Researcher: The target is a diadenosine tetraphosphate (Ap4A) hydrolase from Burkholderiales, possibly just one domain. Where does our antibody Fv sit?

Modeller: Across a few strands and their neighbouring loops. Every structure and effect here comes from computation, not measurement.

Researcher: The target sequence is MHEAPKFRVICAAEAGFPAFYRLVWREHVREFSDLDKEDRMLCMEAVTAVEQGMRELLAPSKINLATLGNVVPHLHWHVIARYDWDSHFPGPVWAGAQRERAQAREAEVAAKLPALETRIIERLRSI

The starting Fv is VH: EVQLVESGGDLVKPGGSLKLSCAASRFLFSDDPESWVRQTPDKRLEWVATIIEILEETYYPDSVKGRFTISRDNAKNTLYLQMSSLRSEDTAMYYCARHDIGNKLYWGQGTSVTVSS VL: DVVMTQTPLSLPVSLGDQASISCRSSQSIVDGDYGNYLHWYLQKPGQSPKVLMYKVSNRSSGVSDRFSGSGSGTDFTLKISRVEAEDLGVYFCSQTNYQLITFGAGTKLELK

Computed backbone of the complex, before any changes:
């Protein structure tokens, strides 16, 4: 959804998690600490911009931030809007489901994504 | 225990098209790469496509490049292989596979594709 | 292009025998970021392949310690210390990375 000189932002829209974004560093590095200080700060400001847009427009119960990358060891950050009604709450999205999906509520979140992405782009341009 | 189940295999004439699907028994995020591998009638295994969603990259061997397209619909948790300009040598059992540590593969059950006049 | 050459293509055995399968690659296989890895798969009759050994010498979950893998560079070996009926099938070696996956032609382990 957004291309920047050093990173890109992807909307994954995973099943059950309509507001699920990845910030992917362009240059190959394995770990966050492989970045120099300037790039670490840029990366975290970009992650923050995505999170802030989500908080402003989606009113999530919580935002989850995670890098992971055990199988594809290329630096990327997951930024995930969590709701206490989502199928896995309070567990992580990679764990087992706790309840059935609330498809109508998921659709309400999905309808807000165009406005969210506009807000995220505005914030990313000001970092 | 994730079970991968392919579907969409059929008998098709040369030059035809076919779209294969792969569904998982439980939700899997697109964080890990996924592939299609085929087993020809002589029992040899041939890799045909890989998708790495987080890098927005796809890879193909020359034998299928330009004719086959791998894609994923994350909202449906479904992997696809769009095949076009099919040839008799594309006749095979087609497996979807998910990558794990060291790019080792976990294979589905397979779906049979026959390309014949 | 990486070519994987397996020998033998057919390996008749009696139950209780030792068995050894060779896999040779046309290029050196080295561990690293996005590097190539050597794996072994077993395909039992009527089933899809399943990972047996990964990264040369690591047994997949549930695989008997009768199986061992060794090798480096271009030459790799899978050994079975005592063949049991459940081991019969076709063994494939493979090199894998994100951009290229290649397989050996397979070794059929079968009763004499």
């Amino acid at each position: 959804m957004h291309e920047a000189p050093k990173f890109r932002v992807i909307c994954a829209a995973e099943a059950g998690f309509p507001a699920f974004y990845r910030l992917v560093w362009r240059e190959h590095v394995r770990e966050f600490s492989d970045l120099d200080k300037e790039d670490r700060m840029l990366c975290m400001e970009a992650v923050t911009a995505v999170e802030q847009g989500m908080r402003e427009l989606l009113a999530p119960s919580k935002i989850n931030l995670a890098t992971l990358g055990n199988v594809v060891p290329h630096l990327h950050w997951h930024v995930i809007a969590r709701y206490d009604w989502d199928s896995h709450f309070p567990g992580p999205v990679w764990a087992g489901a706790q309840r059935e999906r609330a498809q109508a509520r998921e659709a309400e979140v999905a309808a807000k994504l165009p406005a969210l992405e506009t807000r995220i782009i505005e914030r990313l341009r000001s970092i | 225990e994730v079970q991968l189940v392919e579907s969409g295999g059929d008998l098709v004439k040369p030059g035809g098209s076919l779209k294969l699907s792969c569904a998982a028994s439980r939700f899997l995020f697109s964080d890990d790469p996924e592939s299609w591998v085929r087993q020809t009638p002589d029992k040899r295994l041939e890799w045909v496509a890989t998708i790495i969603e987080i890098l927005e990259e796809t890879y193909y061997p020359d034998s299928v490049k330009g004719r086959f397209t791998i894609s994923r619909d994350n909202a449906k948790n479904t992997l696809y292989l769009q095949m076009s300009s099919l040839r008799s040598e594309d006749t095979a059992m087609y497996y979807c596979a998910r990558h794990d540590i060291g790019n080792k593969l976990y294979w589905g059950q397979g779906t049979s594709v026959t390309v014949s006049s | 292009d990486v070519v994987m050459t397996q020998t033998p293509l057919s390996l008749p055995v009696s139950l209780g025998d030792q068995a050894s399968i060779s896999c040779r690659s046309s290029q050196s296989i080295v561990d690293g970021d996005y590097g190539n890895y050597l794996h072994w798969y077993l395909q039992k009759p009527g089933q899809s392949p399943k990972v047996l050994m990964y990264k040369v010498s690591n047994r997949s979950s549930g695989v008997s310690d009768r199986f061992s893998g060794s090798g480096s560079g271009t030459d790799f070996t899978l050994k079975i210390s005592r063949v049991e009926a459940e081991d019969l099938g076709v063994y494939f070696c493979s090199q894998t990375n994100y951009q290229l996956i290649t397989f050996g032609a397979g070794t059929k382990l079968e009763l004499k």

Numbering runs sequentially along each chain. Binder residues are marked heavy or light; unmarked ones are the target's. What does heavy D31Q + I54E do?

Modeller: Heavy D31 forms a salt bridge with R22 and hydrogen bonds with H76 and H78; heavy I54 rests against R22, V72 and H76. The mutant comes out about level in silico. The pose shifts, the glutamine only grazes E14, and the new glutamate bonds to R22 and both histidines, perhaps taking over the aspartate's job. Neither mutation is kept.

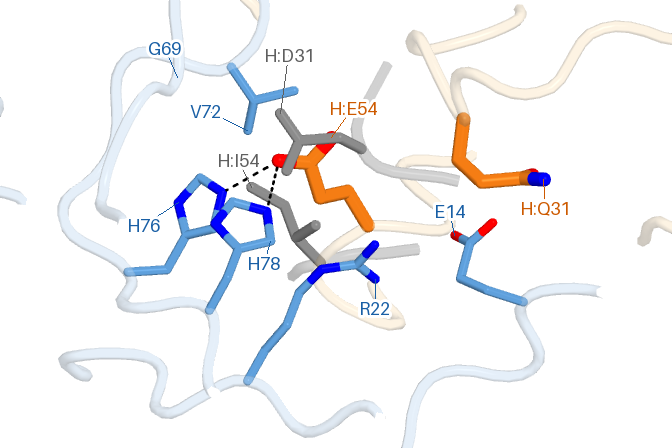
Heavy D31Q + I54E near E14, R22, H76 and H78, with old side chains gray, new ones orange and target residues blue. These views use one predicted model apiece and draw its polar contacts as dashes; the discussion ignores those that don't recur across predictions.

Researcher: And heavy F27I?

Modeller: In CDR-H1, the phenylalanine lies against E14, A15 and F17. Replacing it is predicted to boost binding, making this the running best. Isoleucine touches only A15, while heavy D31 trades its hydrogen bond with H76 for one with W94. The smaller side chain may let the loop settle differently, though the contacts don't clearly explain the gain.

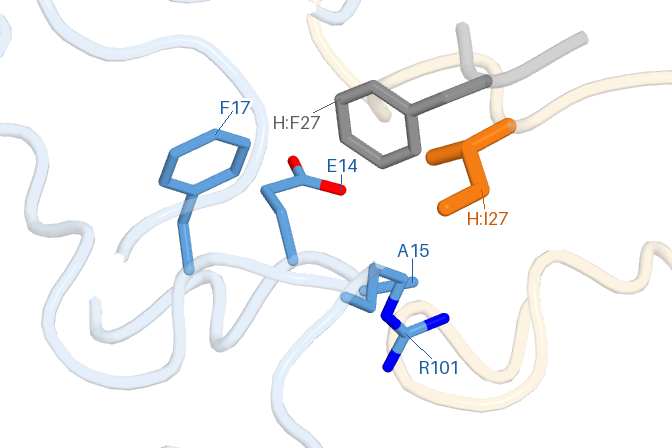
Heavy F27I with E14, A15 and F17.

Researcher: What about heavy P33L?

Modeller: The proline sits against V72. This mutant underperforms in silico. Leucine reaches V71 too, but the pose moves and heavy S30 loses hydrogen bonds to E14 and R22. Proline's compact, rigid ring probably helps position the loop.

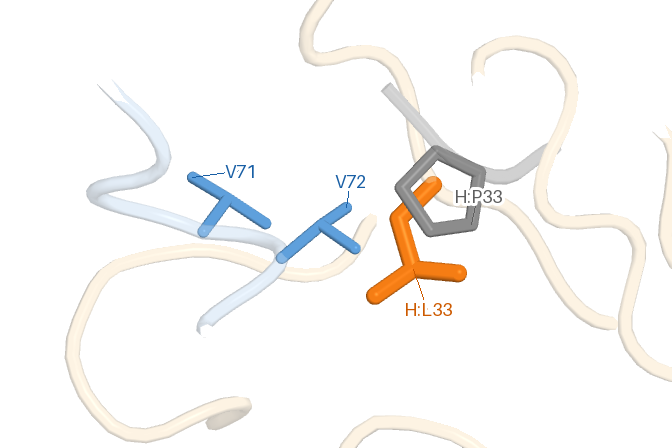
Heavy P33L beside V71 and V72.

Researcher: And an aromatic there, heavy P33Y?

Modeller: Giving up the same proline contact with V72, this one brings a large predicted loss. Tyrosine also meets both valines, but heavy S30 no longer bonds to E14. Extra hydrophobic contact apparently cannot make up for disturbing that network.

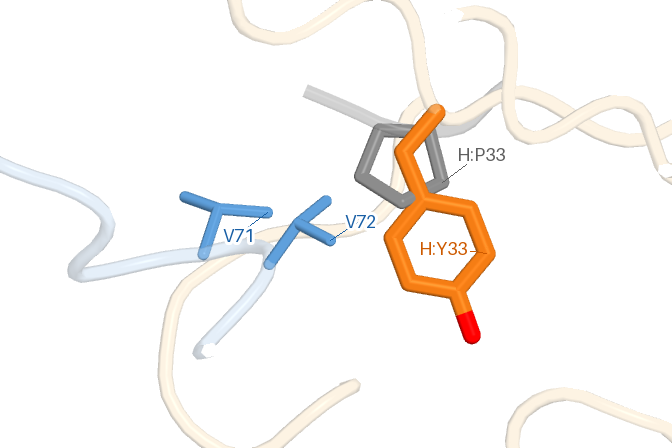
Heavy P33Y beside V71 and V72.

Researcher: How does heavy I54V + E56M fare?

Modeller: In CDR-H2, heavy I54 now contacts R22 and H76. Heavy E56 touches I10 and pairs with R8, but lies near the like-charged E3. The modelled interface improves, and both mutations join heavy F27I in the running best. Valine adds contact with V72; methionine keeps I10 and sheds both the salt bridge and the repulsion. An uncharged side chain may suit this mixed patch, but neither mutation can be credited alone.

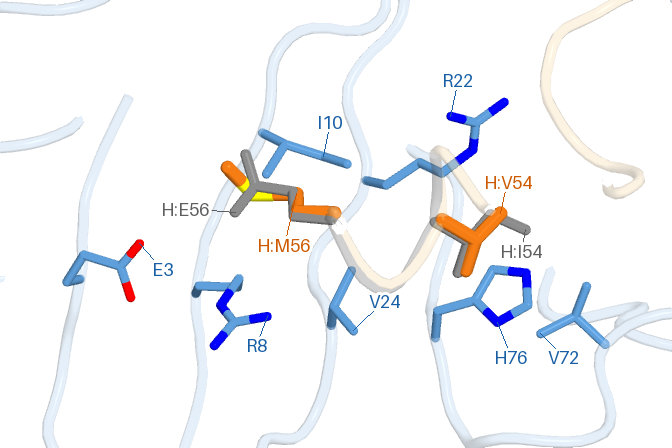
Heavy I54V + E56M with E3, R8, I10, R22, V72 and H76.

Researcher: What happens with heavy D31Y?

Modeller: The aspartate, though close to E14, pairs with R22 and hydrogen-bonds to H78 and W94. The swap is expected to hurt badly, and no reliable pose emerges. A bulky neutral ring probably fits this polar spot poorly, and no new acid arrives nearby to compensate.

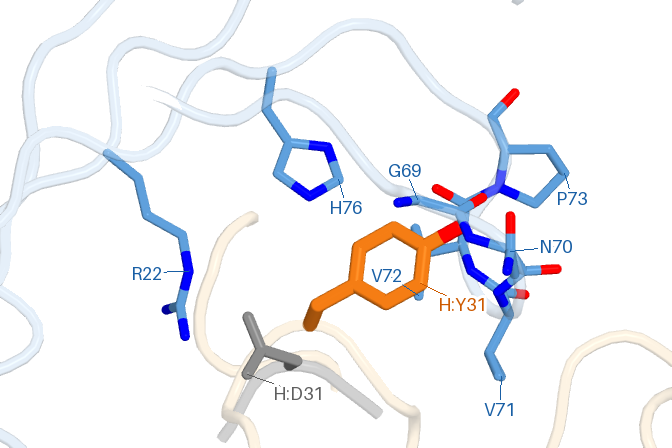
Heavy D31Y laid onto the earlier design's pose, with R22, V71, V72 and H76.

Researcher: Heavy S30V + light Y34G?

Modeller: Heavy S30 hydrogen-bonds to E14 and R22, while light Y34, in CDR-L1, both leans on and bonds to H28 and H74. The mutant underperforms by a wide margin in silico, with no trustworthy placement. Each mutation removes a bonding hydroxyl, so either could be responsible.

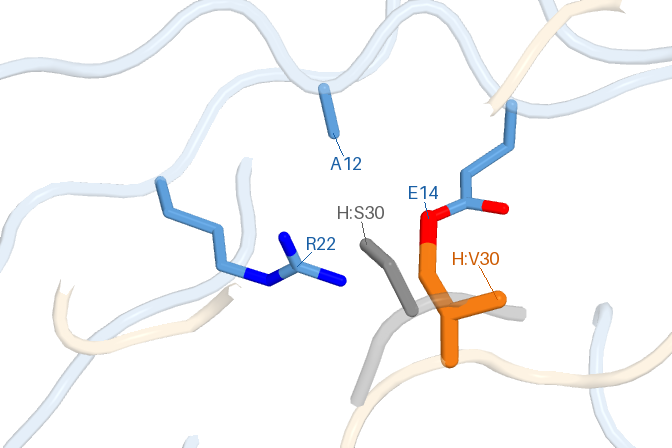
Heavy S30V with A12, E14 and R22.

Researcher: What about heavy V54T + M56V?

Modeller: Heavy V54 contacts R22, V72 and H76, and heavy M56 contacts I10. The pair is predicted to diminish binding. Threonine retains only R22, while the new valine still reaches I10. Lost contact with V72 and H76 may matter, but so may the shortening of the methionine.

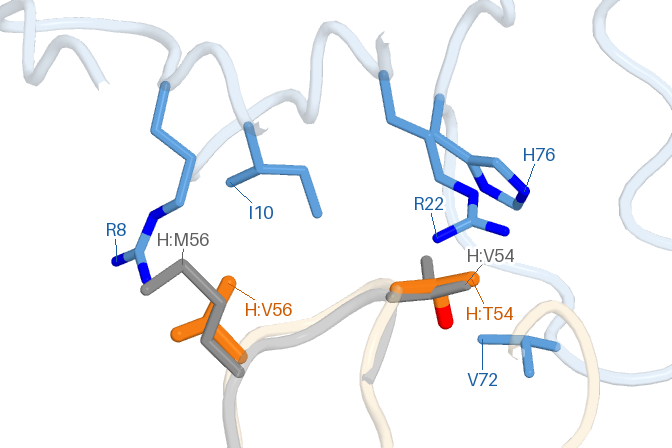
Heavy V54T + M56V with I10, R22, V72 and H76.

Researcher: And heavy S30P + I52L?

Modeller: The serine bonds to E14 and R22, and the isoleucine rests on V72. The modelled interface deteriorates sharply, leaving the pose uncertain. Proline has neither a hydroxyl nor a backbone NH to donate, a plausible cause, though the leucine's share is unknown.

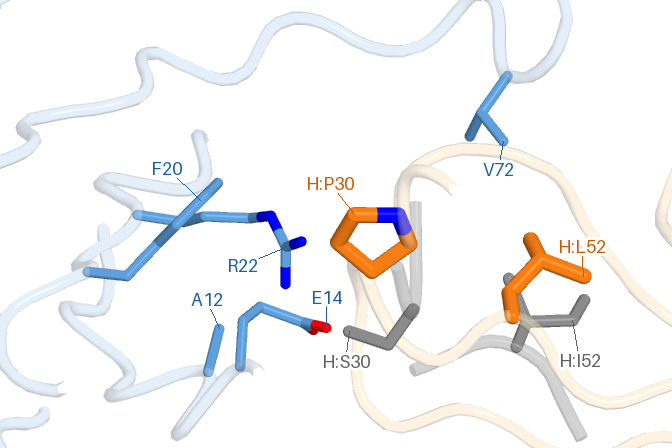
Heavy S30P + I52L with E14, R22 and V72.

Researcher: How about heavy F29A + M56E?

Modeller: Heavy F29 nestles among E14, F17, V93 and W94, and heavy M56 touches I10. Here the predicted loss is large. Alanine merely brushes E14, glutamate keeps I10, and heavy S30 loses bonds to E14 and R22. Emptying a largely hydrophobic patch probably costs a lot, although the returning charge may contribute.

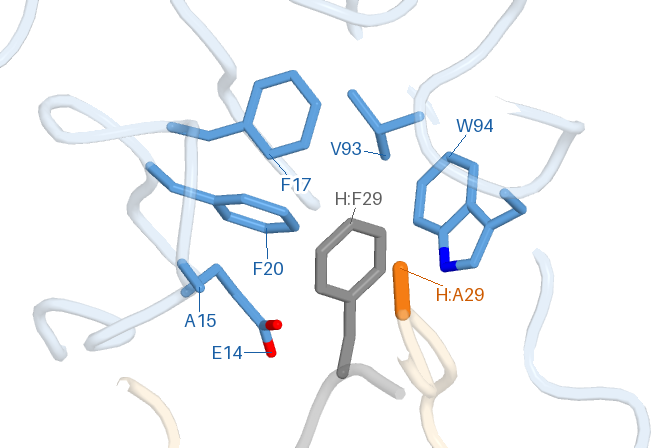
Heavy F29A with E14, F17, V93 and W94.

Researcher: What of heavy I27F + light Y34G?

Modeller: The isoleucine touches A15, and the tyrosine engages H28 and H74. Together the mutations are predicted to diminish binding greatly. Phenylalanine regains E14 and F17 as heavy F29 loses them, suggesting that the two rings compete. Glycine holds no lasting contact, so both changes may be costly.

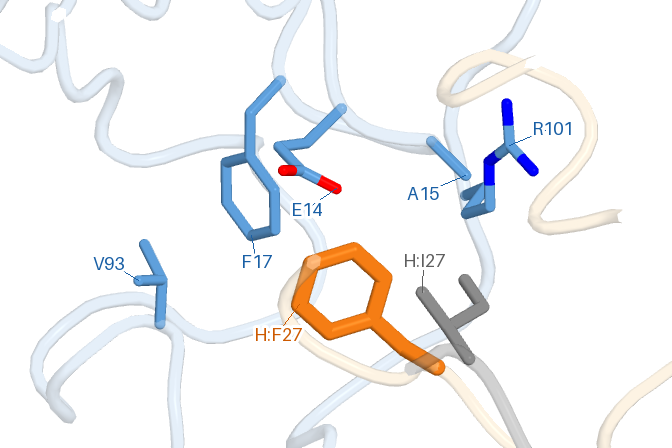
Heavy I27F with E14, A15 and F17.

Researcher: Is anything different with heavy I101T?

Modeller: This CDR-H3 isoleucine only skims V71. Predicted binding is essentially unchanged, and the running best stands. Threonine contacts N70, but the position seems peripheral.

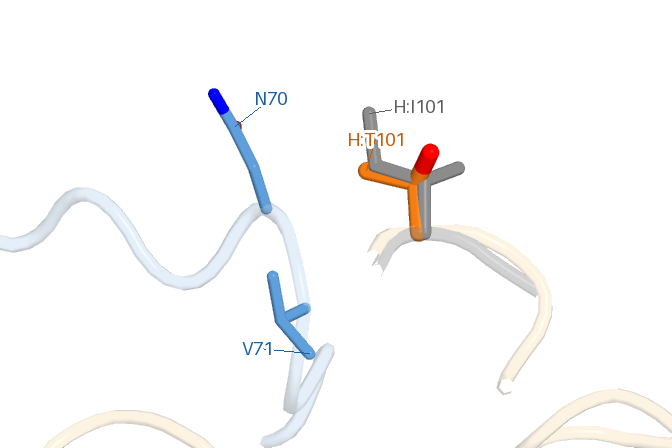
Heavy I101T with N70 and V71.

Researcher: And heavy S30I alone?

Modeller: It replaces the serine that bonds to E14 and R22, and the modelled interface deteriorates severely. Isoleucine touches E14 without those bonds, and heavy F29 slips off E14 and F17. This isolates the position and fits the valine and proline mutants: a small polar residue seems needed.

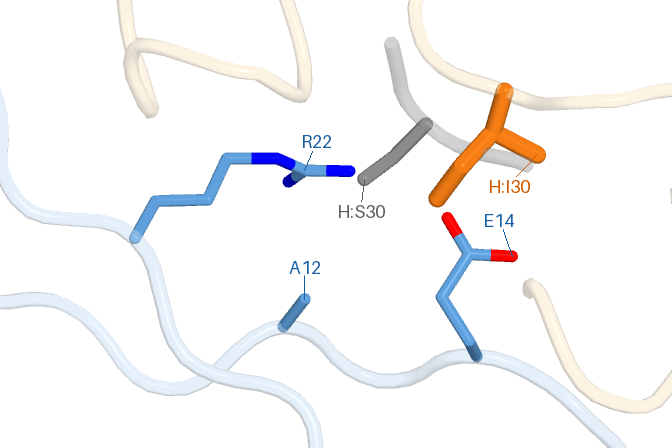
Heavy S30I with A12, E14 and R22.

Researcher: What does heavy F29E + light Y34F do?

Modeller: The heavy-chain ring contacts E14, F17, V93 and W94; the light-chain ring engages H28 and H74. This combination is expected to hurt. Glutamate retains only W94, adding a hydrogen bond, and the new phenylalanine touches only H28. The salt bridge from heavy R72 to E14 also goes. Both reduced hydrophobic contact and the missing hydroxyl could contribute.

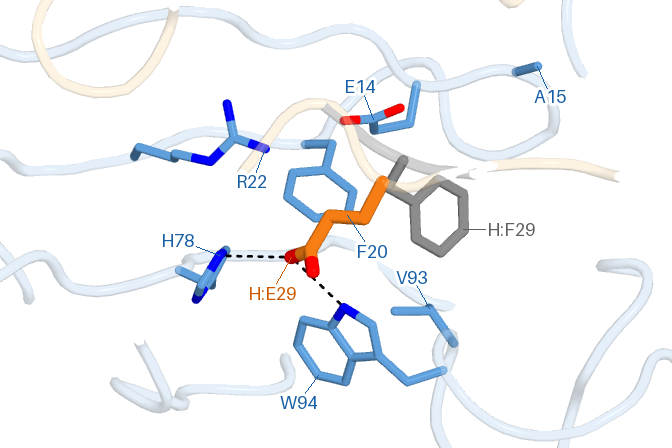
Heavy F29E with E14, V93 and W94.

Researcher: Heavy P33G + light D33A?

Modeller: Heavy P33 sits against V72, while light D33 touches H28 and makes a backbone hydrogen bond with R30. The result is a steep predicted loss. Both replacements make only faint contact, and light Y34 lets go of H74. Glycine's flexibility would fit the idea that proline shapes the loop, but the two effects aren't separated.

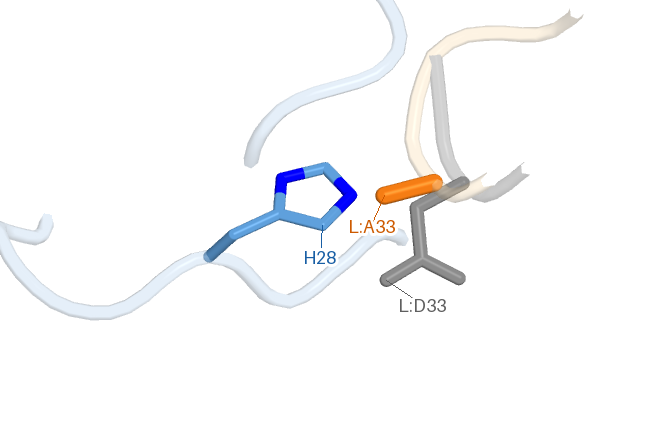
Light D33A with H28.

Researcher: How about light Y34S + Y98K?

Modeller: Light Y34 engages H28 and H74, whereas light Y98, in CDR-L3, is only at the fringe of V71, V72 and P73. The mutant underperforms in silico. Neither new residue keeps a consistent contact, and light D33 loses H28. Serine has a hydroxyl but probably lacks the reach, though the lysine may also matter.

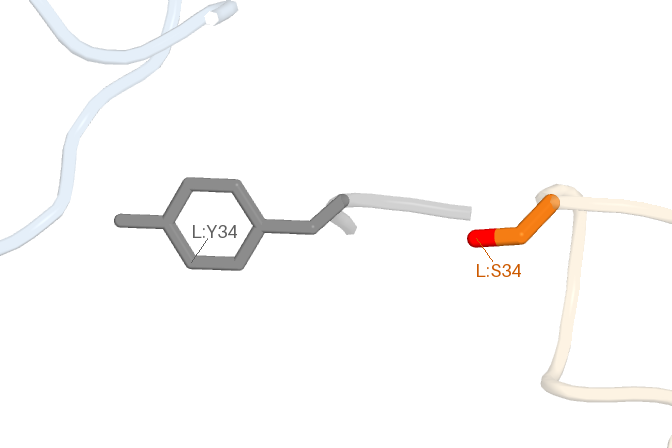
Light Y34S, with the old binder laid onto the new pose and no target residue near enough to draw.

Researcher: And light D33S + Y98W?

Modeller: The aspartate contacts H28 and R30, and the tyrosine lightly brushes V71, V72 and P73. The prediction hardly moves, so neither mutation is kept. Serine makes backbone hydrogen bonds with H28 and R30, suggesting that the charge is dispensable. Tryptophan lies more fully against its three neighbours, without net benefit to the pair.

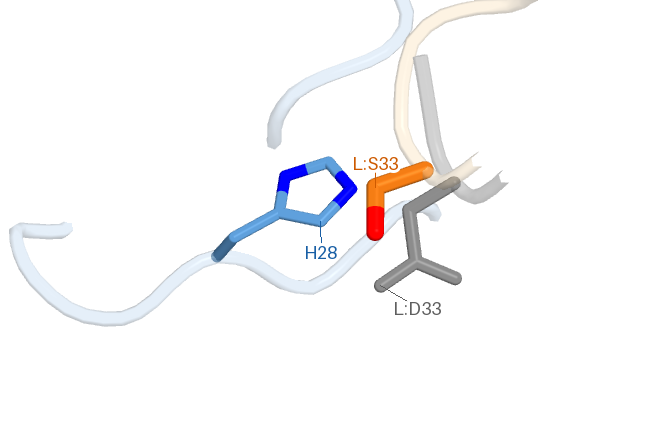
Light D33S with H28.

Researcher: Which design is best overall?

Modeller: Heavy F27I + I54V + E56M, which far outperforms the start in silico and has a confidently predicted interface.

Its sequence is VH: EVQLVESGGDLVKPGGSLKLSCAASRILFSDDPESWVRQTPDKRLEWVATIIEVLMETYYPDSVKGRFTISRDNAKNTLYLQMSSLRSEDTAMYYCARHDIGNKLYWGQGTSVTVSS VL: DVVMTQTPLSLPVSLGDQASISCRSSQSIVDGDYGNYLHWYLQKPGQSPKVLMYKVSNRSSGVSDRFSGSGSGTDFTLKISRVEAEDLGVYFCSQTNYQLITFGAGTKLELK

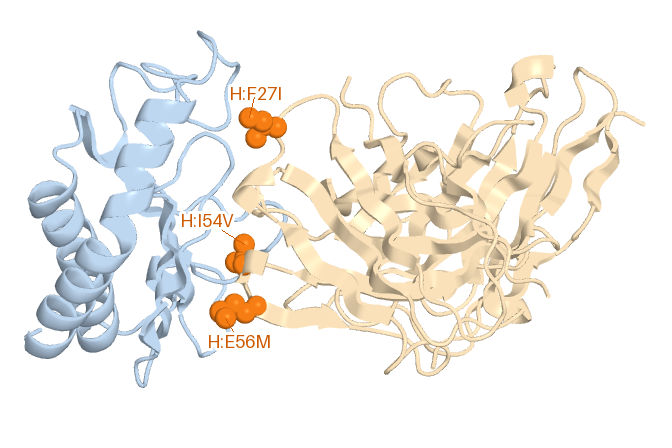
The whole final complex, with the target pale blue, the binder pale orange and the changed side chains as orange spheres.

Researcher: So what does this target want from a binder?

Modeller: The predictions favor a closely fitted CDR-H1: isoleucine over phenylalanine at heavy 27, serine at heavy 30 for E14 and R22, aspartate at heavy 31 for R22 and H78, and proline at heavy 33 against V72. On evidence from paired mutations, they also favor phenylalanine at heavy 29 for F17, V93 and W94, valine and methionine at heavy 54 and 56, and tyrosine at light 34 for H28 and H74. Framework residues heavy R72, N74 and A75 add modelled contacts along A12 to A15.

Avoid hydrophobic replacements at heavy 30, bulk at heavy 31 or 33, and stripping the rings from heavy 29 or light 34. Here, extra contact is not expected to help if it disrupts the hydrogen bonds around E14 and R22.